Engineer: The target is an RNA polymerase sigma-70 region 2 domain-containing protein from the Terrabacteria group.

Target sequence: MNKWNYHNYEYAINENMYLVYLLVAKFKVSYQVRDDLLQAGFRGLIKAIRVFDLQKGCQFSKFAIPIILESIKIRLRSIEINEDEVVNLVTSCISAK

Starting minibinder: MSRRERLRELLRQARELRREIERRKETADSEDAIFLEDLIKALNFAMEDLRHELSSGSSSESRDTAIVSAERVLKSIRRKLRA

Predicted starting complex, target first:
Amino acid sequence: MNKWNYHNYEYAINENMYLVYLLVAKFKVSYQVRDDLLQAGFRGLIKAIRVFDLQKGCQFSKFAIPIILESIKIRLRSIEINEDEVVNLVTSCISAK
Amino acid sequence: MSRRERLRELLRQARELRREIERRKETADSEDAIFLEDLIKALNFAMEDLRHELSSGSSSESRDTAIVSAERVLKSIRRKLRA
């Protein structure tokens, strides 16, 4: 628990916040749900920063995107009962790569 | 600076940044162009939020989450462009 100080943490957030916006933008939802998804994506970003190991040599963005997306998807499913078409659209966009 | 003035300033900065990204796209190879287009998508999303906040007339209740988020995403995009 020794690498997470204010400067390191804030720098990592600022460096990668655009990823949260990019991923949430792929969902076609109301403004109320957008804010919920942004919060979930931000929590996913924090999780990715906390667990990222620089010694692995991979790009942070490639490591973080699936973690952020999973947090967004989990929140979306918990909010809505019948928006399977939104989930399928996102899955189609991501899994086709 | 008032909340509305800050929102307008952020919107101006976002438009300026989008123009810079579009200029870079003109000479980018296909891989870089895809990355730059993703930055534009994130930027357009943030601009949409800023415009929504301006039109709604709402004040302060969200701790200015829209302003803080926009500042962060603009800063993030600028960092990626400084490569």
């Amino acid at each position: 628990m020794n690498k997470w100080n204010y400067h390191n943490y804030e720098y990592a957030i600022n460096e990668n916040m655009y990823l949260v916006y990019l991923l949430v933008a792929k969902f076609k939802v109301s403004y109320q749900v957008r804010d919920d998804l942004l919060q979930a994506g931000f929590r996913g970003l924090i999780k990715a920063i906390r667990v990222f190991d620089l010694q692995k040599g991979c790009q942070f963005s490639k490591f973080a995107i699936p973690i952020i997306l999973e947090s967004i998807k989990i929140r979306l499913r918990s909010i809505e009962i019948n928006e399977d078409e939104v989930v399928n659209l996102v899955t189609s966009c991501i899994s086709a790569k | 600076m008032s909340r509305r003035e800050r929102l307008r300033e952020l919107l101006r900065q976002a438009r300026e940044l989008r123009r810079e990204i579009e200029r870079r796209k003109e000479t980018a190879d296909s891989e870089d162009a895809i990355f730059l287009e993703d930055l534009i998508k994130a930027l357009n999303f943030a601009m949409e939020d800023l415009r929504h906040e301006l039109s709604s007339g709402s004040s302060s209740e969200s701790r200015d989450t829209a302003i803080v988020s926009a500042e962060r995403v603009l800063k993030s995009i600028r960092r990626k462009l400084r490569a």

Analyst: All structures and binding effects here are computed from modelled interfaces, not measured.

Engineer: What does T65F do? The binder's Thr65 only grazes the target's Asp35.

Analyst: Predicted binding is stronger, so this becomes the parent sequence. Phe65, in helix 3, rests against the target's Leu38 and Gln39, probably covering surface that threonine is too short to reach.

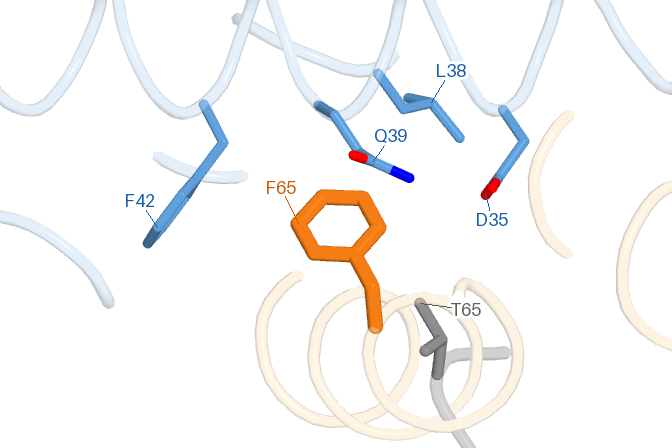
T65F near target Asp35, Leu38, Gln39 and Phe42, with the old side chain gray, the new one orange and target residues blue. Only one of the repeated predictions is pictured each time, with dashes for its possible hydrogen bonds; only those that persist from model to model count as bonds in the text.

Engineer: And A46V/E48N/D49Q/R79Y? Ala46 touches target Tyr21, Glu48 and Asp49 form salt bridges with target Arg34, and Arg79 forms one with target Glu15.

Analyst: Predicted binding is much weaker. Val46 keeps its contact and Asn48 hydrogen-bonds to target Tyr31 and Arg34, but all three salt bridges vanish, a likely cost.

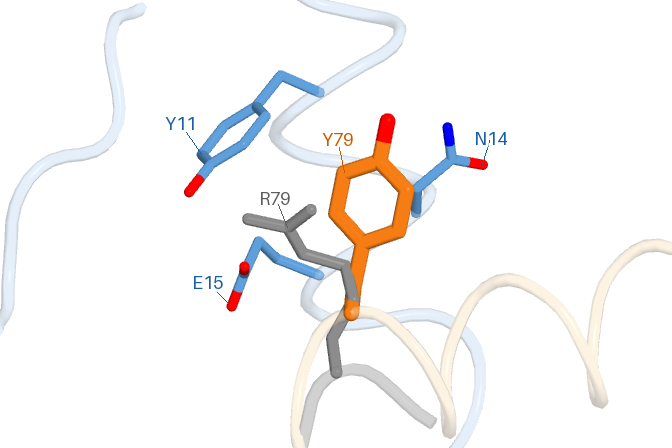
R79Y beside target Tyr11, Asn14 and Glu15.

Engineer: What about E53S/S56T? Neither Glu53 in helix 2 nor Ser56 in the loop consistently touches the target.

Analyst: Predicted binding weakens. The replacements make no lasting contact either. Binder Ala42 and Arg72 lose some packing, but the contacts don't explain why.

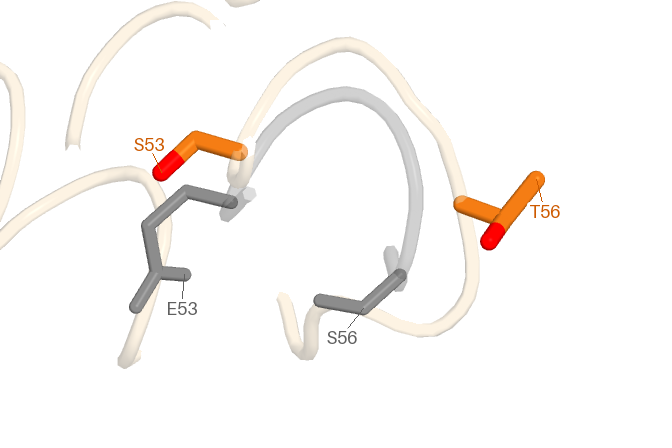
E53S/S56T, with no target residue close enough to draw.

Engineer: How does E48Q/D49H/H52E/S76A fare? The two acids pair with target Arg34, His52 touches target Tyr31, and Ser76 hydrogen-bonds to the target's backbone around Glu15.

Analyst: Far weaker binding is predicted, with no reliable placement of the binder. Removing both of Arg34's partners may contribute, but the edits can't be separated.

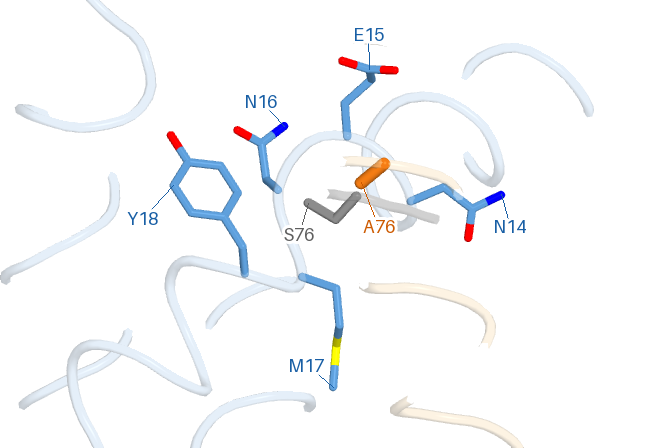
S76A by target Asn14, Glu15, Asn16, Met17 and Tyr18.

Engineer: Take F45G/A46M/E48Q/S69A. Phe45 lies against the target's Tyr21, Val24, Ala25, Arg34 and Leu38. Ala46 touches Tyr21, Ser69 hydrogen-bonds to it, and Glu48 pairs with Arg34.

Analyst: This candidate has weaker predicted binding. Met46 and Ala69 still touch Tyr21, but the ring's packing, a salt bridge and the serine's hydrogen bond go together, perhaps too much at once.

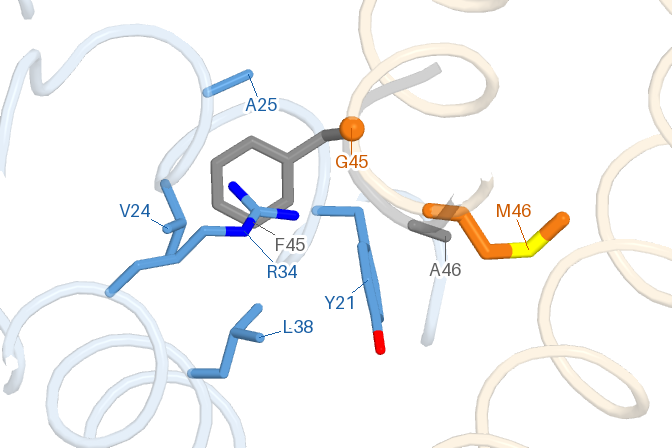
F45G and A46M among target Tyr21, Val24, Ala25, Arg34 and Leu38.

Engineer: And A46M/D49H, where Ala46 meets target Tyr21 and Asp49 pairs with target Arg34?

Analyst: Predicted binding strengthens, and both edits enter the parent sequence. Met46 stays on Tyr21, while His49 hydrogen-bonds to target Tyr21 and Asp35 and contacts Leu38. A ring that both packs and hydrogen-bonds plausibly suits this mixed surface, though methionine may share the credit.

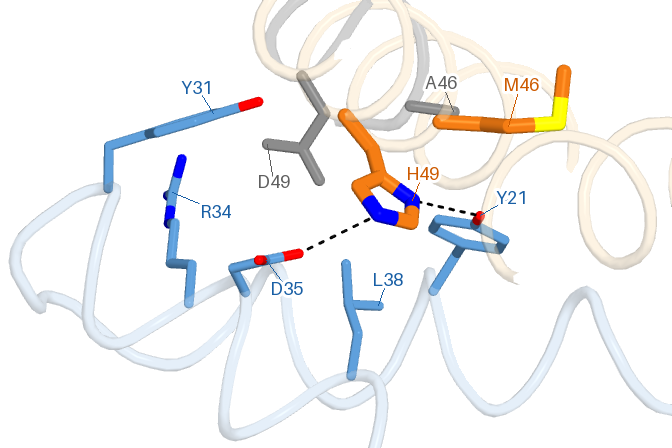
D49H and A46M with target Tyr21, Tyr31, Arg34, Asp35 and Leu38.

Engineer: What happens with M46L/F65I? Met46 sits on target Tyr21, and Phe65 covers target Leu38, Gln39 and Phe42.

Analyst: Predicted binding is much weaker, and the binder's position is uncertain. Both replacements are hydrophobic, so shape or reach may be the issue.

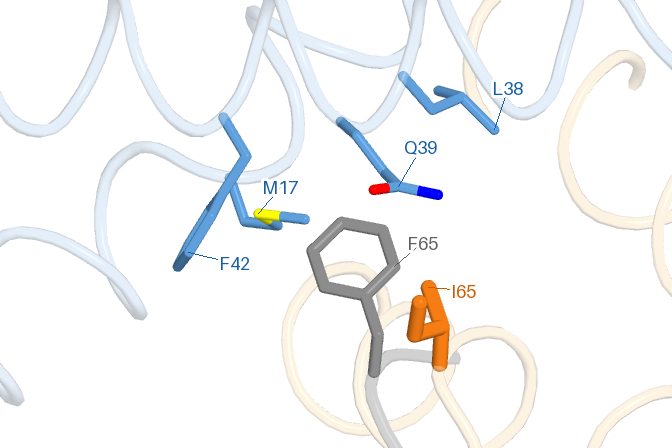
F65I near target Met17, Leu38, Gln39 and Phe42.

Engineer: And D38V/F65I? Binder Asp38 touches target Leu22, and Phe65 covers the same patch.

Analyst: Again predicted binding is far weaker, without a dependable pose. The shared F65I suggests that branched isoleucine can't replace the broad aromatic ring, although it never appears alone.

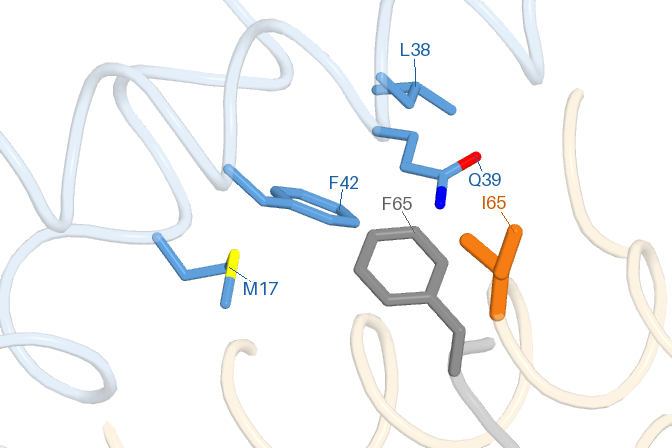
F65I facing target Met17, Leu38, Gln39 and Phe42.

Engineer: How about F45G/H52E? Phe45 still spans the target patch from Tyr21 to Leu38, and His52 touches target Tyr31.

Analyst: Binding is predicted to be stronger, making this the parent sequence. Gly45 hardly reaches the target, but Glu52 keeps the Tyr31 contact and adds a salt bridge to Arg34. Binder Ala42 also regains target Leu22. The charge pair may help, or losing bulk may let helix 2 settle differently.

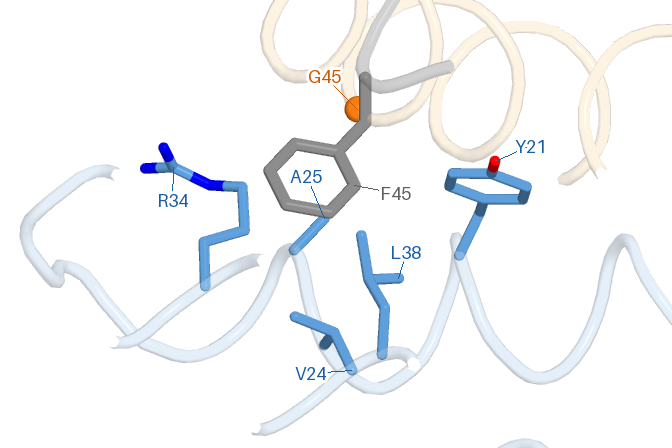
F45G amid target Tyr21, Val24, Ala25, Arg34 and Leu38.

Engineer: What of E53S alone? Glu53 now hydrogen-bonds to target Tyr31 and sits near the similarly charged target Asp35.

Analyst: Predicted binding is about the same, so the edit isn't kept. Ser53 has no lasting contact, and relief from repulsion may offset the lost hydrogen bond.

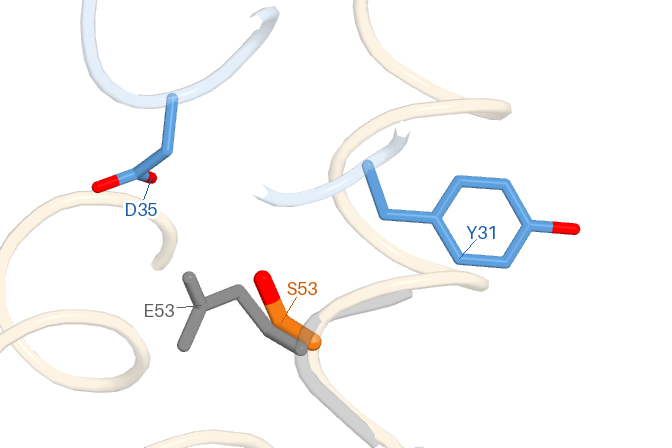
E53S near target Tyr31 and Asp35.

Engineer: And S56T alone, with Ser56 now against target Tyr31?

Analyst: Predicted binding is essentially unchanged, and the parent sequence stays. Thr56 makes the same contact, so its extra methyl apparently adds little.

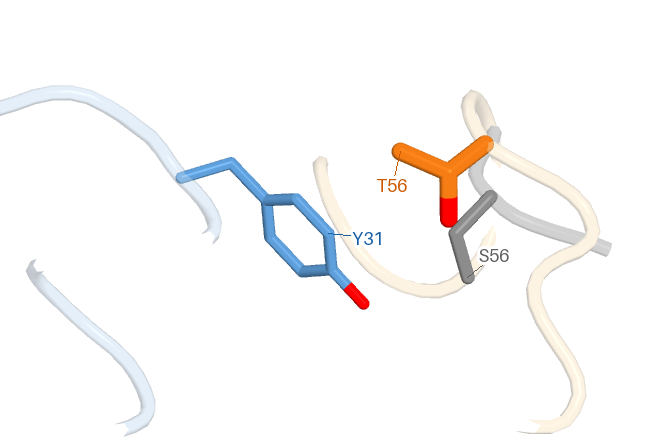
S56T beside target Tyr31.

Engineer: Consider M46Q/R79K. Met46 leans on target Tyr21, while Arg79 touches target Tyr11 and pairs with Glu15.

Analyst: Much weaker binding is predicted, with no trustworthy pose. Glutamine's amide may suit the aromatic neighbour poorly, or lysine may keep arginine's charge without matching its geometry.

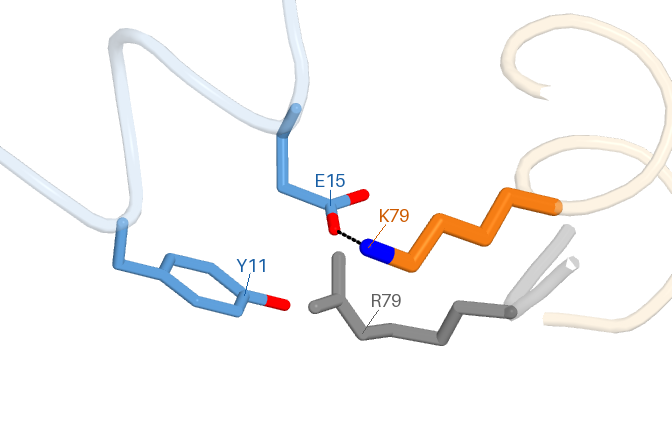
R79K with target Tyr11 and Glu15.

Engineer: What does E48L/E53S/S56T/S76A give? Glu48 pairs with target Arg34, Glu53 and Ser56 touch target Tyr31, and Ser76 hydrogen-bonds to target Glu15 and the Asn14 backbone.

Analyst: Stronger predicted binding, and all four edits join the parent sequence. Leu48 lies along Arg34, Ser53 hydrogen-bonds to Tyr31, Ala76 touches Glu15, and Thr56 loses contact. Helix 3 gains packing on target Met17, Asp35 and Phe42. With Glu52 already pairing with Arg34, a second acid may be unnecessary, but no single edit can be credited.

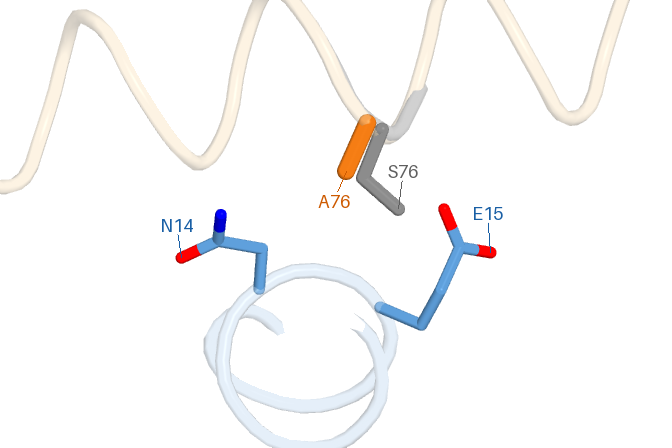
S76A next to target Asn14 and Glu15.

Engineer: And L48E/E52G/S58G/A76S? Leu48 and Glu52 engage target Arg34, Glu52 and Ser58 touch target Tyr31, and Ala76 meets target Glu15.

Analyst: Predicted binding holds level, so the parent sequence stands. The glycines give up most of their contact, but Glu48 takes over the salt bridge and Ser76 restores its hydrogen bonds. Arg34 seems to accept an acid from either position.

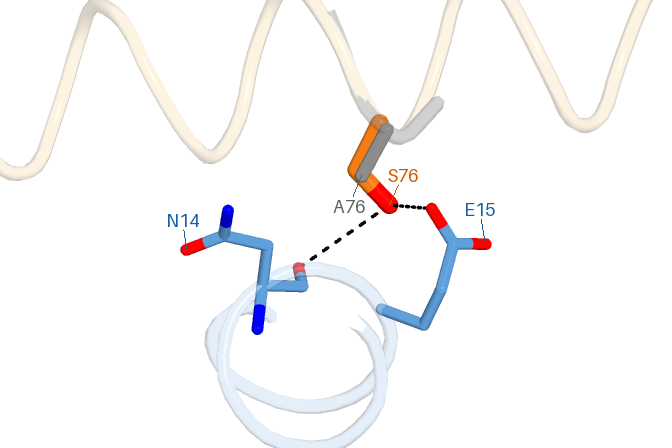
A76S alongside target Asn14 and Glu15.

Engineer: How does L39F/A42I/S69R/R79H do? Leu39 and Ala42 touch target Tyr18, Ser69 sits against target Tyr21 and Phe42, and Arg79 pairs with target Glu15.

Analyst: Predicted binding is far weaker, and the complex can't be modelled with confidence. Three larger side chains may crowd the target's aromatic residues, while mostly neutral histidine is a poor partner for glutamate.

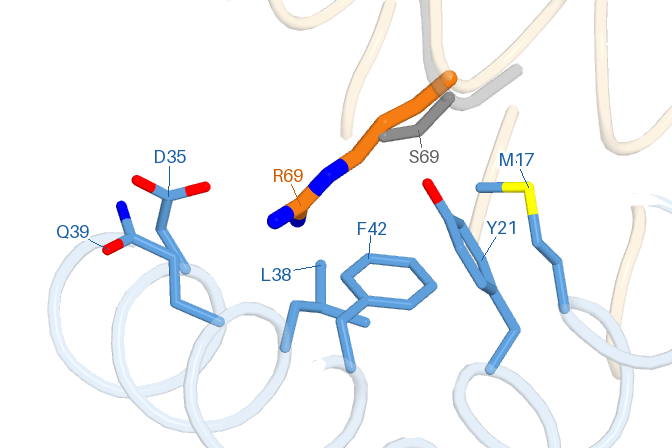
S69R among target Met17, Tyr21, Asp35, Leu38, Gln39 and Phe42.

Engineer: What about S62K/V73G? Ser62 just brushes target Tyr31 and Asp35, and Val73 nestles against target Met17 and Tyr21.

Analyst: This gives much weaker predicted binding. Lys62 gains a salt bridge to Asp35, but Gly73 hardly touches Met17 and leaves Tyr21. The lost hydrophobic packing probably outweighs the charge pair, and glycine may also loosen the helix.

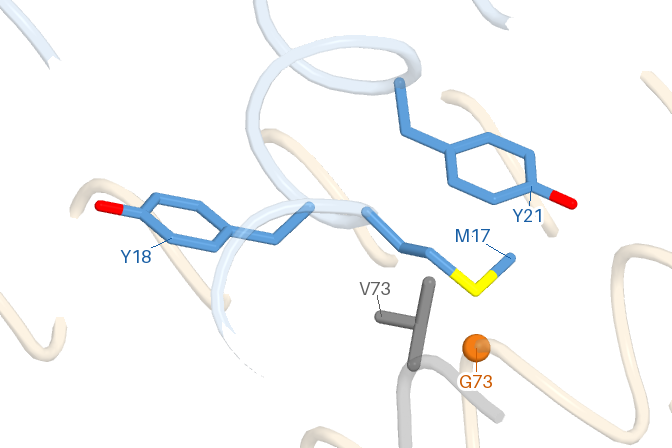
V73G by target Met17, Tyr18 and Tyr21.

Engineer: And T56L/S62N/R72V/K80R? Thr56 and Ser62 make little contact. Arg72 pairs with target Glu10 and hydrogen-bonds to Asn14, while Lys80 pairs with target Glu15 and touches Tyr18.

Analyst: Predicted binding comes out weaker. Leu56 and Asn62 add little, Val72 keeps the packing but loses both polar links, and Arg80 holds Glu15 but leaves Tyr18. Those losses, along with reduced packing on target Phe42, are plausible causes.

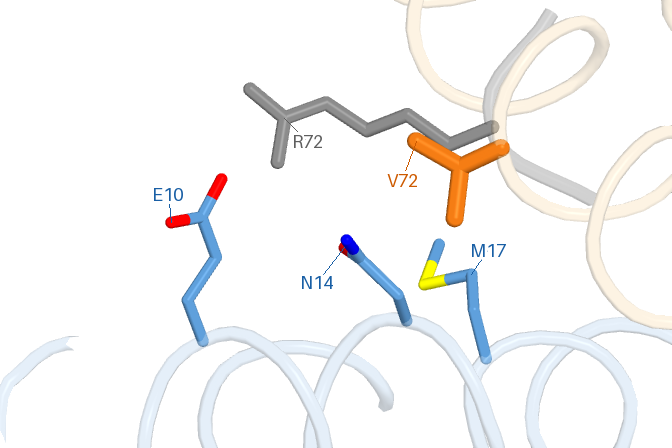
R72V near target Glu10, Asn14 and Met17.

Engineer: Which design is best overall?

Analyst: The parent sequence carrying F45G/A46M/E48L/D49H/H52E/E53S/S56T/T65F/S76A. Its modelled interface is confident, and its predicted binding is much stronger than the starting design's.

Final sequence: MSRRERLRELLRQARELRREIERRKETADSEDAIFLEDLIKALNGMMLHLRESLSTGSSSESRDFAIVSAERVLKAIRRKLRA

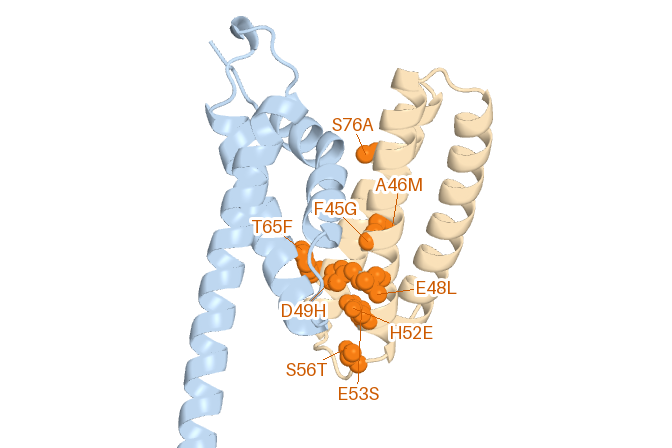
The final complex, with the target pale blue, the binder pale orange and side chains that differ from the start as orange spheres.

Engineer: So what does this target want from a binder?

Analyst: The predictions favor hydrophobic packing bordered by complementary charges. An aromatic ring at binder position 65 covers target Leu38, Gln39 and Phe42, and is the only gain traced to a single edit. Met46 and Val73 supply nonpolar contact with target Tyr21, while Leu39 and small Ala42 meet target Tyr18 and compact Ser69 fits by Tyr21 and Phe42.

Around that core, they favor histidine at 49 for target Asp35, an acid at 48 or 52 for target Arg34, and basic Arg72, Arg79 and Lys80 for target Glu10 and Glu15. Position 76 takes alanine or serine, and 45 can do without its ring in the right setting.

They argue against isoleucine at 65, glycine at 73, added bulk at 39, 42 and 69, and stripping away the charge pairs, though these warnings all come from combined edits. Context matters too, since F45G, D49H and S76A each appear in candidates with both weaker and stronger predicted binding.